User: How can a nanobody grip a largely helical surface where hydrophobic side chains lie among acidic and basic ones? The target is a bacterial RelE/ParE family toxin from a type II toxin-antitoxin system.

Target: MRIQILDLAKEDLVAGYRFYEKQEAGLGAYFLRHLYTDIDGLAITAGTHLKPYRHFHRALSKRFPFAIFYTVEDKVVKVRAITDCCRRPSWIRRHLRGA

Starting nanobody: EVQLVESGGGLVQPGGSLRLSCAASGFTFSYSEMSWVRQAPGKGLEWIGRILGDILIQYNPSLKSLVTISRDNSKNTLYLQMNSLRAEDTATYYCARTDPDYDGGGPYDFDGMDYWGQGTTVTVSS

The two are predicted to dock like this:
């Protein structure tokens, strides 16, 4: 399937990048590379993940404590949000309303 | 010392294309968040887009169809490709680095940009 990263998810990635980059130079770049690898894997695994938040599938990052929220529309995987797994469910639900 | 130097500006006719360059030195360019920003004469700053690392690119929605941002980490150079230029695209174009410690605002928050180039001027005129 083709993958499209939507604007809210891009903003989520920027926030994660900045969070890790201020901890150590290069760690933000490492975070992005691993998140993109997880996202690229959705070309094969999309639609197999549970939907804990209504119609959003949730995939977990392999190396970082982040969840990737996506939908599948017309054979396109649309990545809608990427959130820290430590967020409360109410925060995630509110964030996903902007997705 | 962090330095950013834009080049490639000049006079171009409406409908034309232009590629701007931003040569970077004094920091680890490949890890950096870089932005393009422009300022038309007598106007405020307008954010064009940003690139994080070598992977994530985000554009101002109103300019997305007109511009392409890229980088060449082997040359420490950021690029802005502009197409179908119009008179309203006449401006000074700046590249800027976002402070890696900055955690405020969105892409339109220019206070987080700690180093700016001198700018390169693009004039779109018949």

Advisor: It has to cover the nonpolar patch while accommodating the charges around it. Every structure and every effect on binding here is a computed judgment of a modelled interface, not a measurement. Residues are numbered sequentially along each chain, with no antibody scheme.

User: What does G105S in CDR3 do?

Advisor: It gives a better predicted binder and becomes the running best. Glycine and serine both only graze target R18, so the contacts do not explain the gain. Serine may restrain this glycine-rich loop.

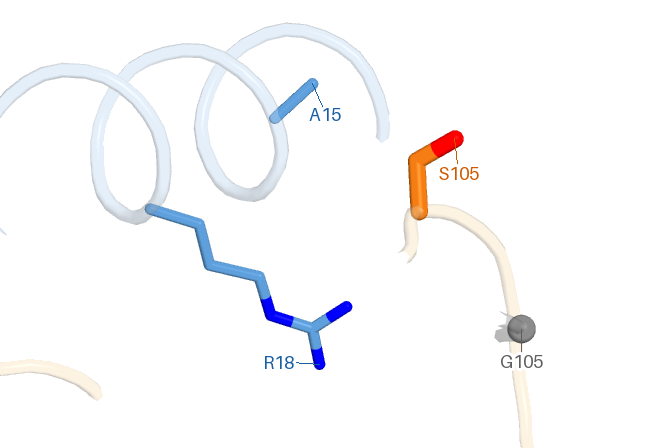
G105S near target A15 and R18, with the old binder laid onto the new pose, the old residue gray, the new orange and the target's blue. Dashes in these pictures mark polar contacts in a single prediction; the description keeps to bonds found in a majority of the models.

User: With that serine kept, what about L56S in CDR2?

Advisor: Predicted binding weakens greatly, so leucine stays. It rests against target L13, L32 and Y36, whereas the serine design has no reliable pose. A small polar group probably cannot cover that hydrophobic patch.

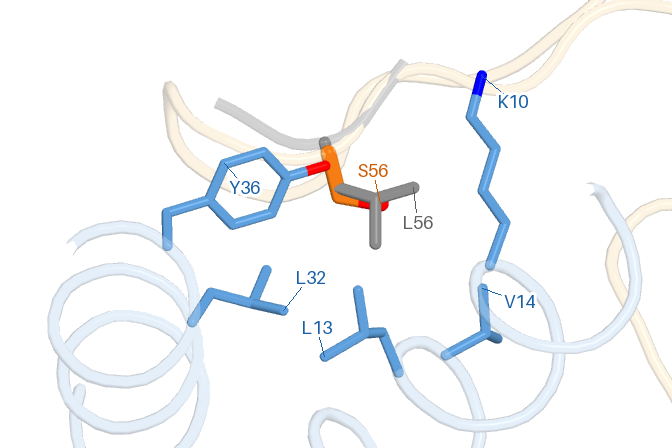
L56S laid onto the earlier pose, with target K10, L13, V14, L32 and Y36.

User: And L52M, in the same loop?

Advisor: This design is a poorer predicted binder and is set aside. Methionine keeps leucine's contacts with target V14 and Y17 but not L32. Nearby, binder I55 loses target L32, binder L56 loses target Y36, and binder I57 loses its backbone hydrogen bond to target K10. The longer side chain may unsettle the loop.

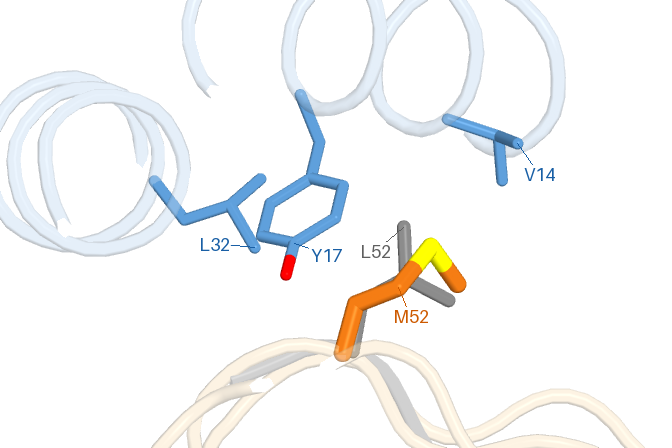
L52M with target V14, Y17 and L32.

User: What happens with the charge reversal E33R in CDR1?

Advisor: It is predicted to weaken binding sharply, and glutamate is retained. Binder E33 forms a salt bridge with target R18. Arginine would turn that attraction into repulsion, a likely reason that no dependable pose emerges.

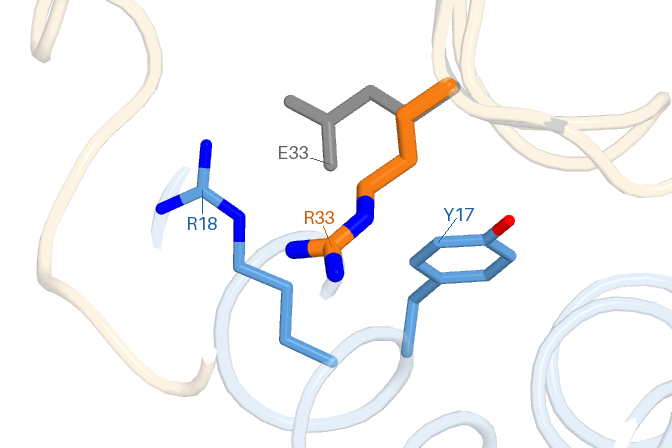
E33R laid onto the earlier pose, with target Y17 and R18.

User: How does Y31L, also in CDR1, fare?

Advisor: Predicted binding is about the same, and the running best stands. Tyrosine makes a backbone hydrogen bond to target Y17 and lies against the target's loop residues A25 and G26. Leucine finds no consistent partner and the pose shifts, so the tie need not mean that it does tyrosine's job.

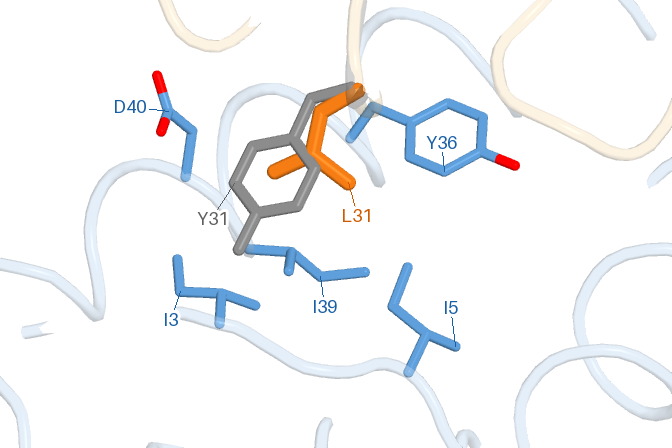
Y31L with the old binder laid onto the new pose, showing target I3, I5, Y36, I39 and D40.

User: What about G106Y in CDR3?

Advisor: The result is a far poorer predicted binder, so glycine remains. It only brushes target E11 and R18, yet with tyrosine the nanobody cannot be placed confidently. The loop may lack room for a ring or need glycine's backbone freedom in this design.

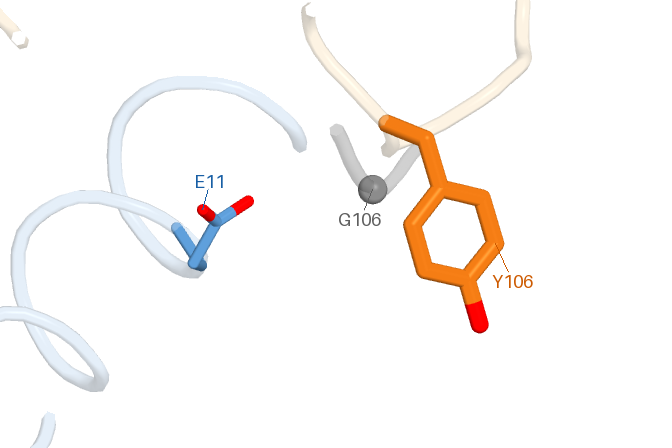
G106Y laid onto the earlier pose, with target E11.

User: Back in CDR1, what does Y31E do?

Advisor: This replacement is predicted to weaken binding and is dropped. The backbone hydrogen bond to target Y17 survives, but the contacts with target A25 and G26 go, and the new carboxylate sits near target E21. Since leucine is tolerated, repulsion seems a likelier cause than the missing ring alone.

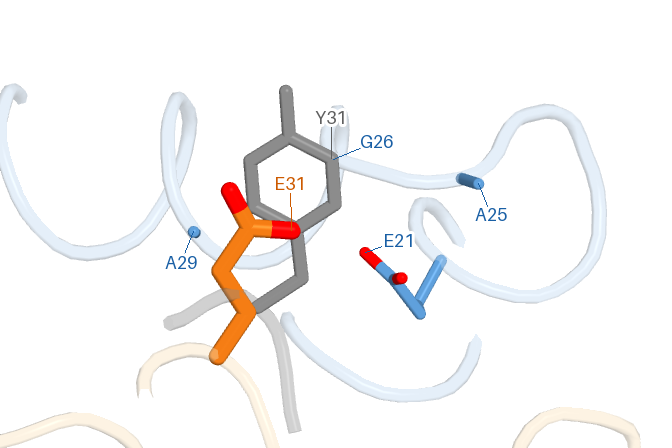
Y31E with target E21, A25, G26 and A29.

User: And D101W in CDR3?

Advisor: It makes a poorer predicted binder and is not kept. Aspartate hardly reaches target K22, while tryptophan lies against it. That added contact does not account for the loss, though removing a negative charge near lysine may contribute.

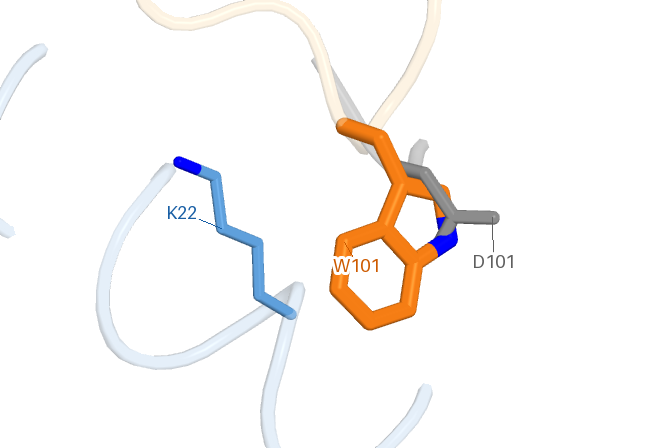
D101W with target K22.

User: What comes of L52V in CDR2?

Advisor: Valine is predicted to strengthen binding, making G105S/L52V the running best. It keeps target V14 and Y17 and, in this model, gives up L32. Binder Y31 trades target A25 for A29, and binder D103 loses its salt bridge to target K22. These changes offer no clear explanation, but a compact, branched side chain may fit more easily than leucine or methionine.

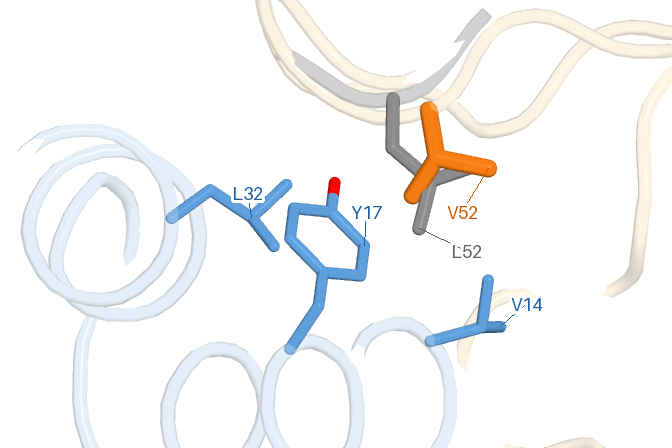
L52V with target V14, Y17 and L32.

User: On that background, how does Q58D in CDR2 do?

Advisor: It is a much poorer predicted binder, so glutamine stays. Binder Q58 lies along target K10. An acid might seem a natural partner for lysine, but this design has no trustworthy pose. Aspartate may be too short, or be repelled by target D7 and E11.

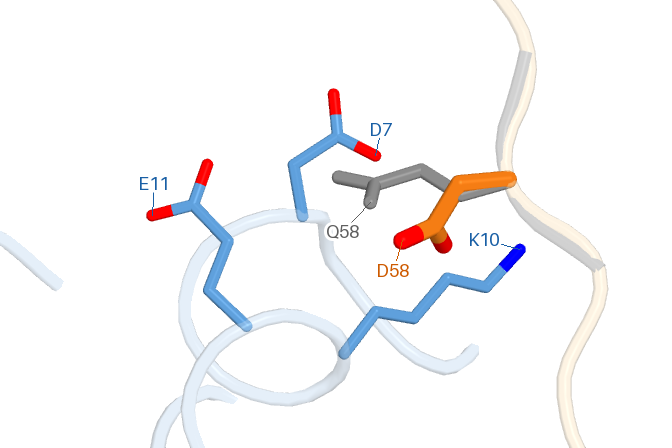
Q58D laid onto the earlier pose, with target D7, K10 and E11.

User: What about Q58Y?

Advisor: Predicted binding again weakens greatly, and the design is discarded. Glutamine's contact with target K10 gives way to an uncertain pose. Tyrosine is large and neutral, so neither shortness nor charge can explain both replacements.

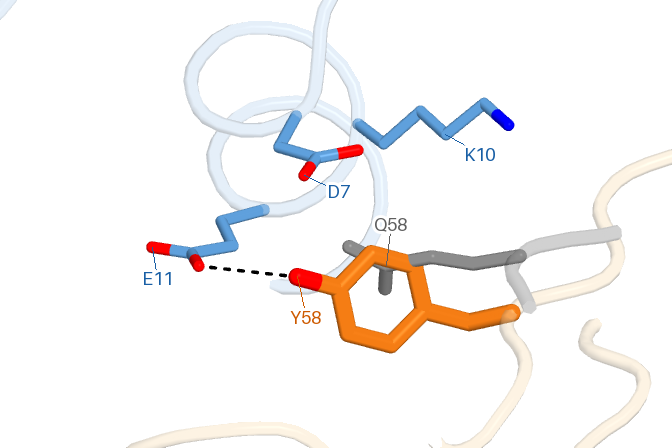
Q58Y with target D7, K10 and E11.

User: And G106S in CDR3?

Advisor: This is a far poorer predicted binder than the running best, which stands. Glycine only skims target E11, and serine leaves the nanobody without a reliable placement. With so small a side chain, loop conformation seems a more plausible cause than bulk.

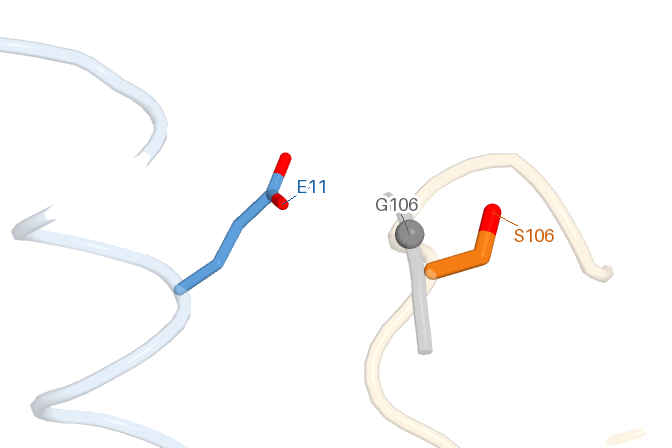
G106S laid onto the earlier pose, with target E11.

User: What does Q58P in CDR2 do?

Advisor: Proline is predicted to weaken binding severely and is not adopted. No convincing pose remains to preserve the contact with target K10. Proline may distort the backbone, but three such different losses suggest that glutamine's combination of length, flexibility and neutral polarity suits this spot.

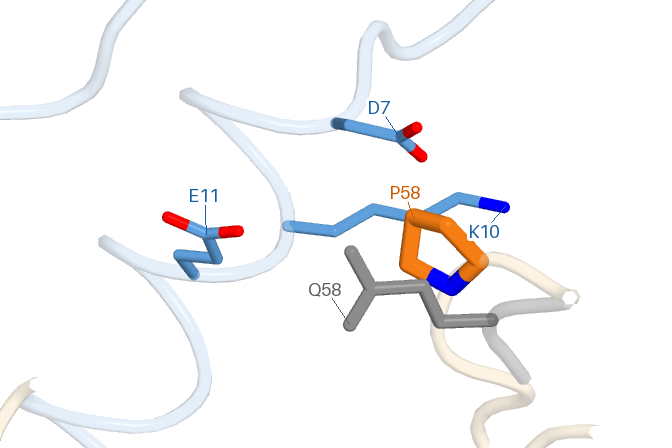
Q58P laid onto the earlier pose, with target D7, K10 and E11.

User: How about R50H, at the start of CDR2?

Advisor: It yields a better predicted binder, and the running best becomes G105S/L52V/R50H. Arginine touches target V14 but holds a positive charge near target R18. Histidine, usually neutral, keeps the V14 contact and probably relieves the repulsion. Binder E33 gains packing and a backbone hydrogen bond with target Y17, and binder Y31 returns from target A29 to A25.

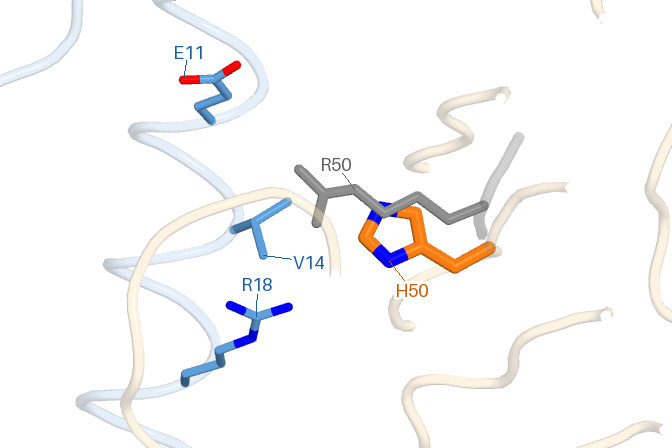
R50H with target E11, V14 and R18.

User: From there, what does Y31W in CDR1 change?

Advisor: Predicted binding holds roughly level, so tyrosine stays. Tryptophan preserves the backbone hydrogen bond to target Y17 and the contacts with target A25 and G26. It also reaches target A29, with no evident benefit.

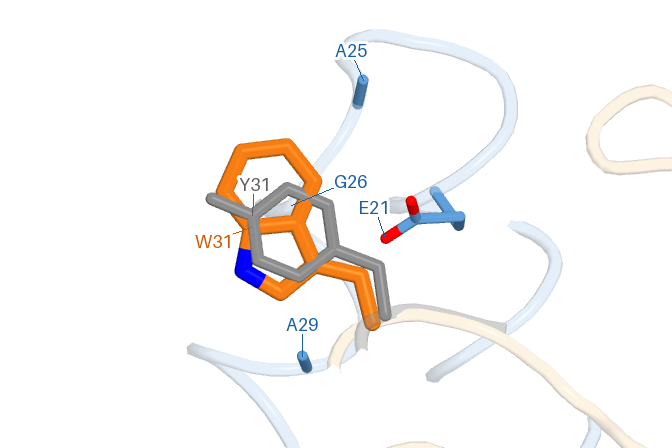
Y31W with target E21, A25, G26 and A29.

User: And P107I in CDR3?

Advisor: The design is a comparable predicted binder and is not carried forward. Both residues make a backbone hydrogen bond to target R18, and isoleucine also leans on target E11. The backbone seems to matter more here than the proline ring.

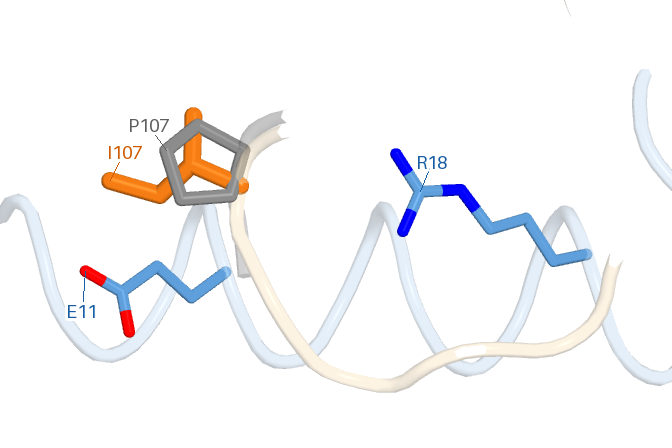
P107I with target E11 and R18.

User: What does G106S do with binder H50 present?

Advisor: This time predicted binding is essentially unchanged, and glycine is kept. Either residue makes a backbone hydrogen bond to target R18. The background differs from that of the earlier G106S design only by R50H, which may let CDR3 settle where serine fits. The need for glycine therefore appears to depend on context.

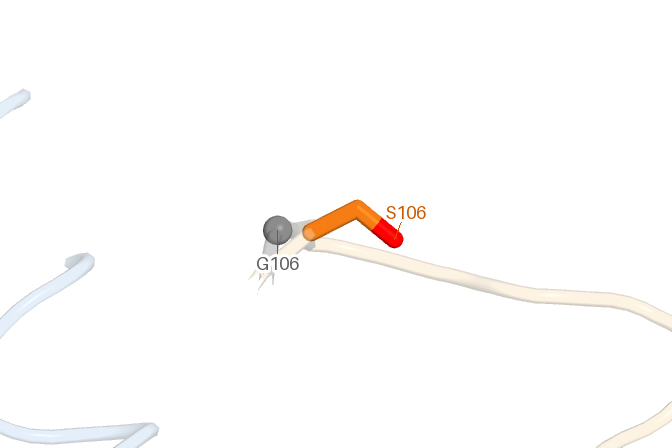
G106S, with no target residue close enough to be drawn.

User: Which design is best overall?

Advisor: G105S/L52V/R50H, a far better predicted binder than the start, with a confidently modelled interface.

Its sequence: EVQLVESGGGLVQPGGSLRLSCAASGFTFSYSEMSWVRQAPGKGLEWIGHIVGDILIQYNPSLKSLVTISRDNSKNTLYLQMNSLRAEDTATYYCARTDPDYDGSGPYDFDGMDYWGQGTTVTVSS

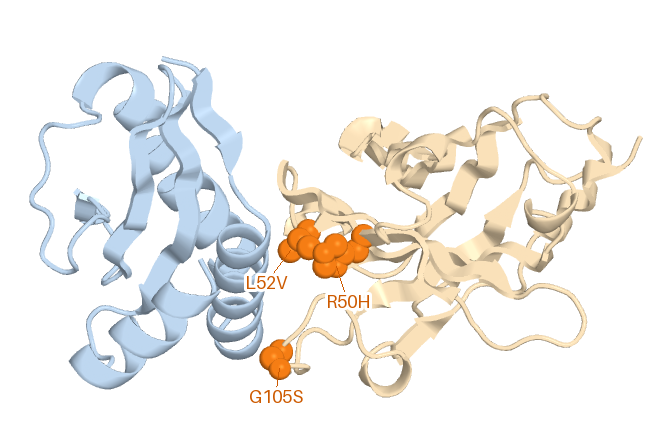
The whole complex, with the target pale blue, the binder pale orange and the side chains from G105S/L52V/R50H as orange spheres.

User: What does this target want from a binder?

Advisor: The predictions favor hydrophobic CDR2 side chains on the helical patch: binder L56 against target L13, V14 and L32, binder I55 against target Y36, and a compact binder V52, which in the final model meets target Y17 and L32. Beside them, target K10 takes a backbone hydrogen bond from binder I57 and packs against binder Q58, best left as glutamine.

Around target R18, they favor an acid at binder position 33, histidine over arginine at 50, and backbone hydrogen bonds from binder G104, G106 and P107, with serine preferred to glycine at 105. Binder Y102 also rests on R18 and binder D103 pairs with target K22, though neither is varied here. Binder position 31 accepts tyrosine or tryptophan, or leucine with a shifted pose.

The predictions disfavor a small polar residue at binder position 56, methionine at 52, tryptophan at 101, positive charge near target R18 and negative charge near target E21. Glycine is the safest choice at binder position 106, where serine is tolerated only with H50 in place.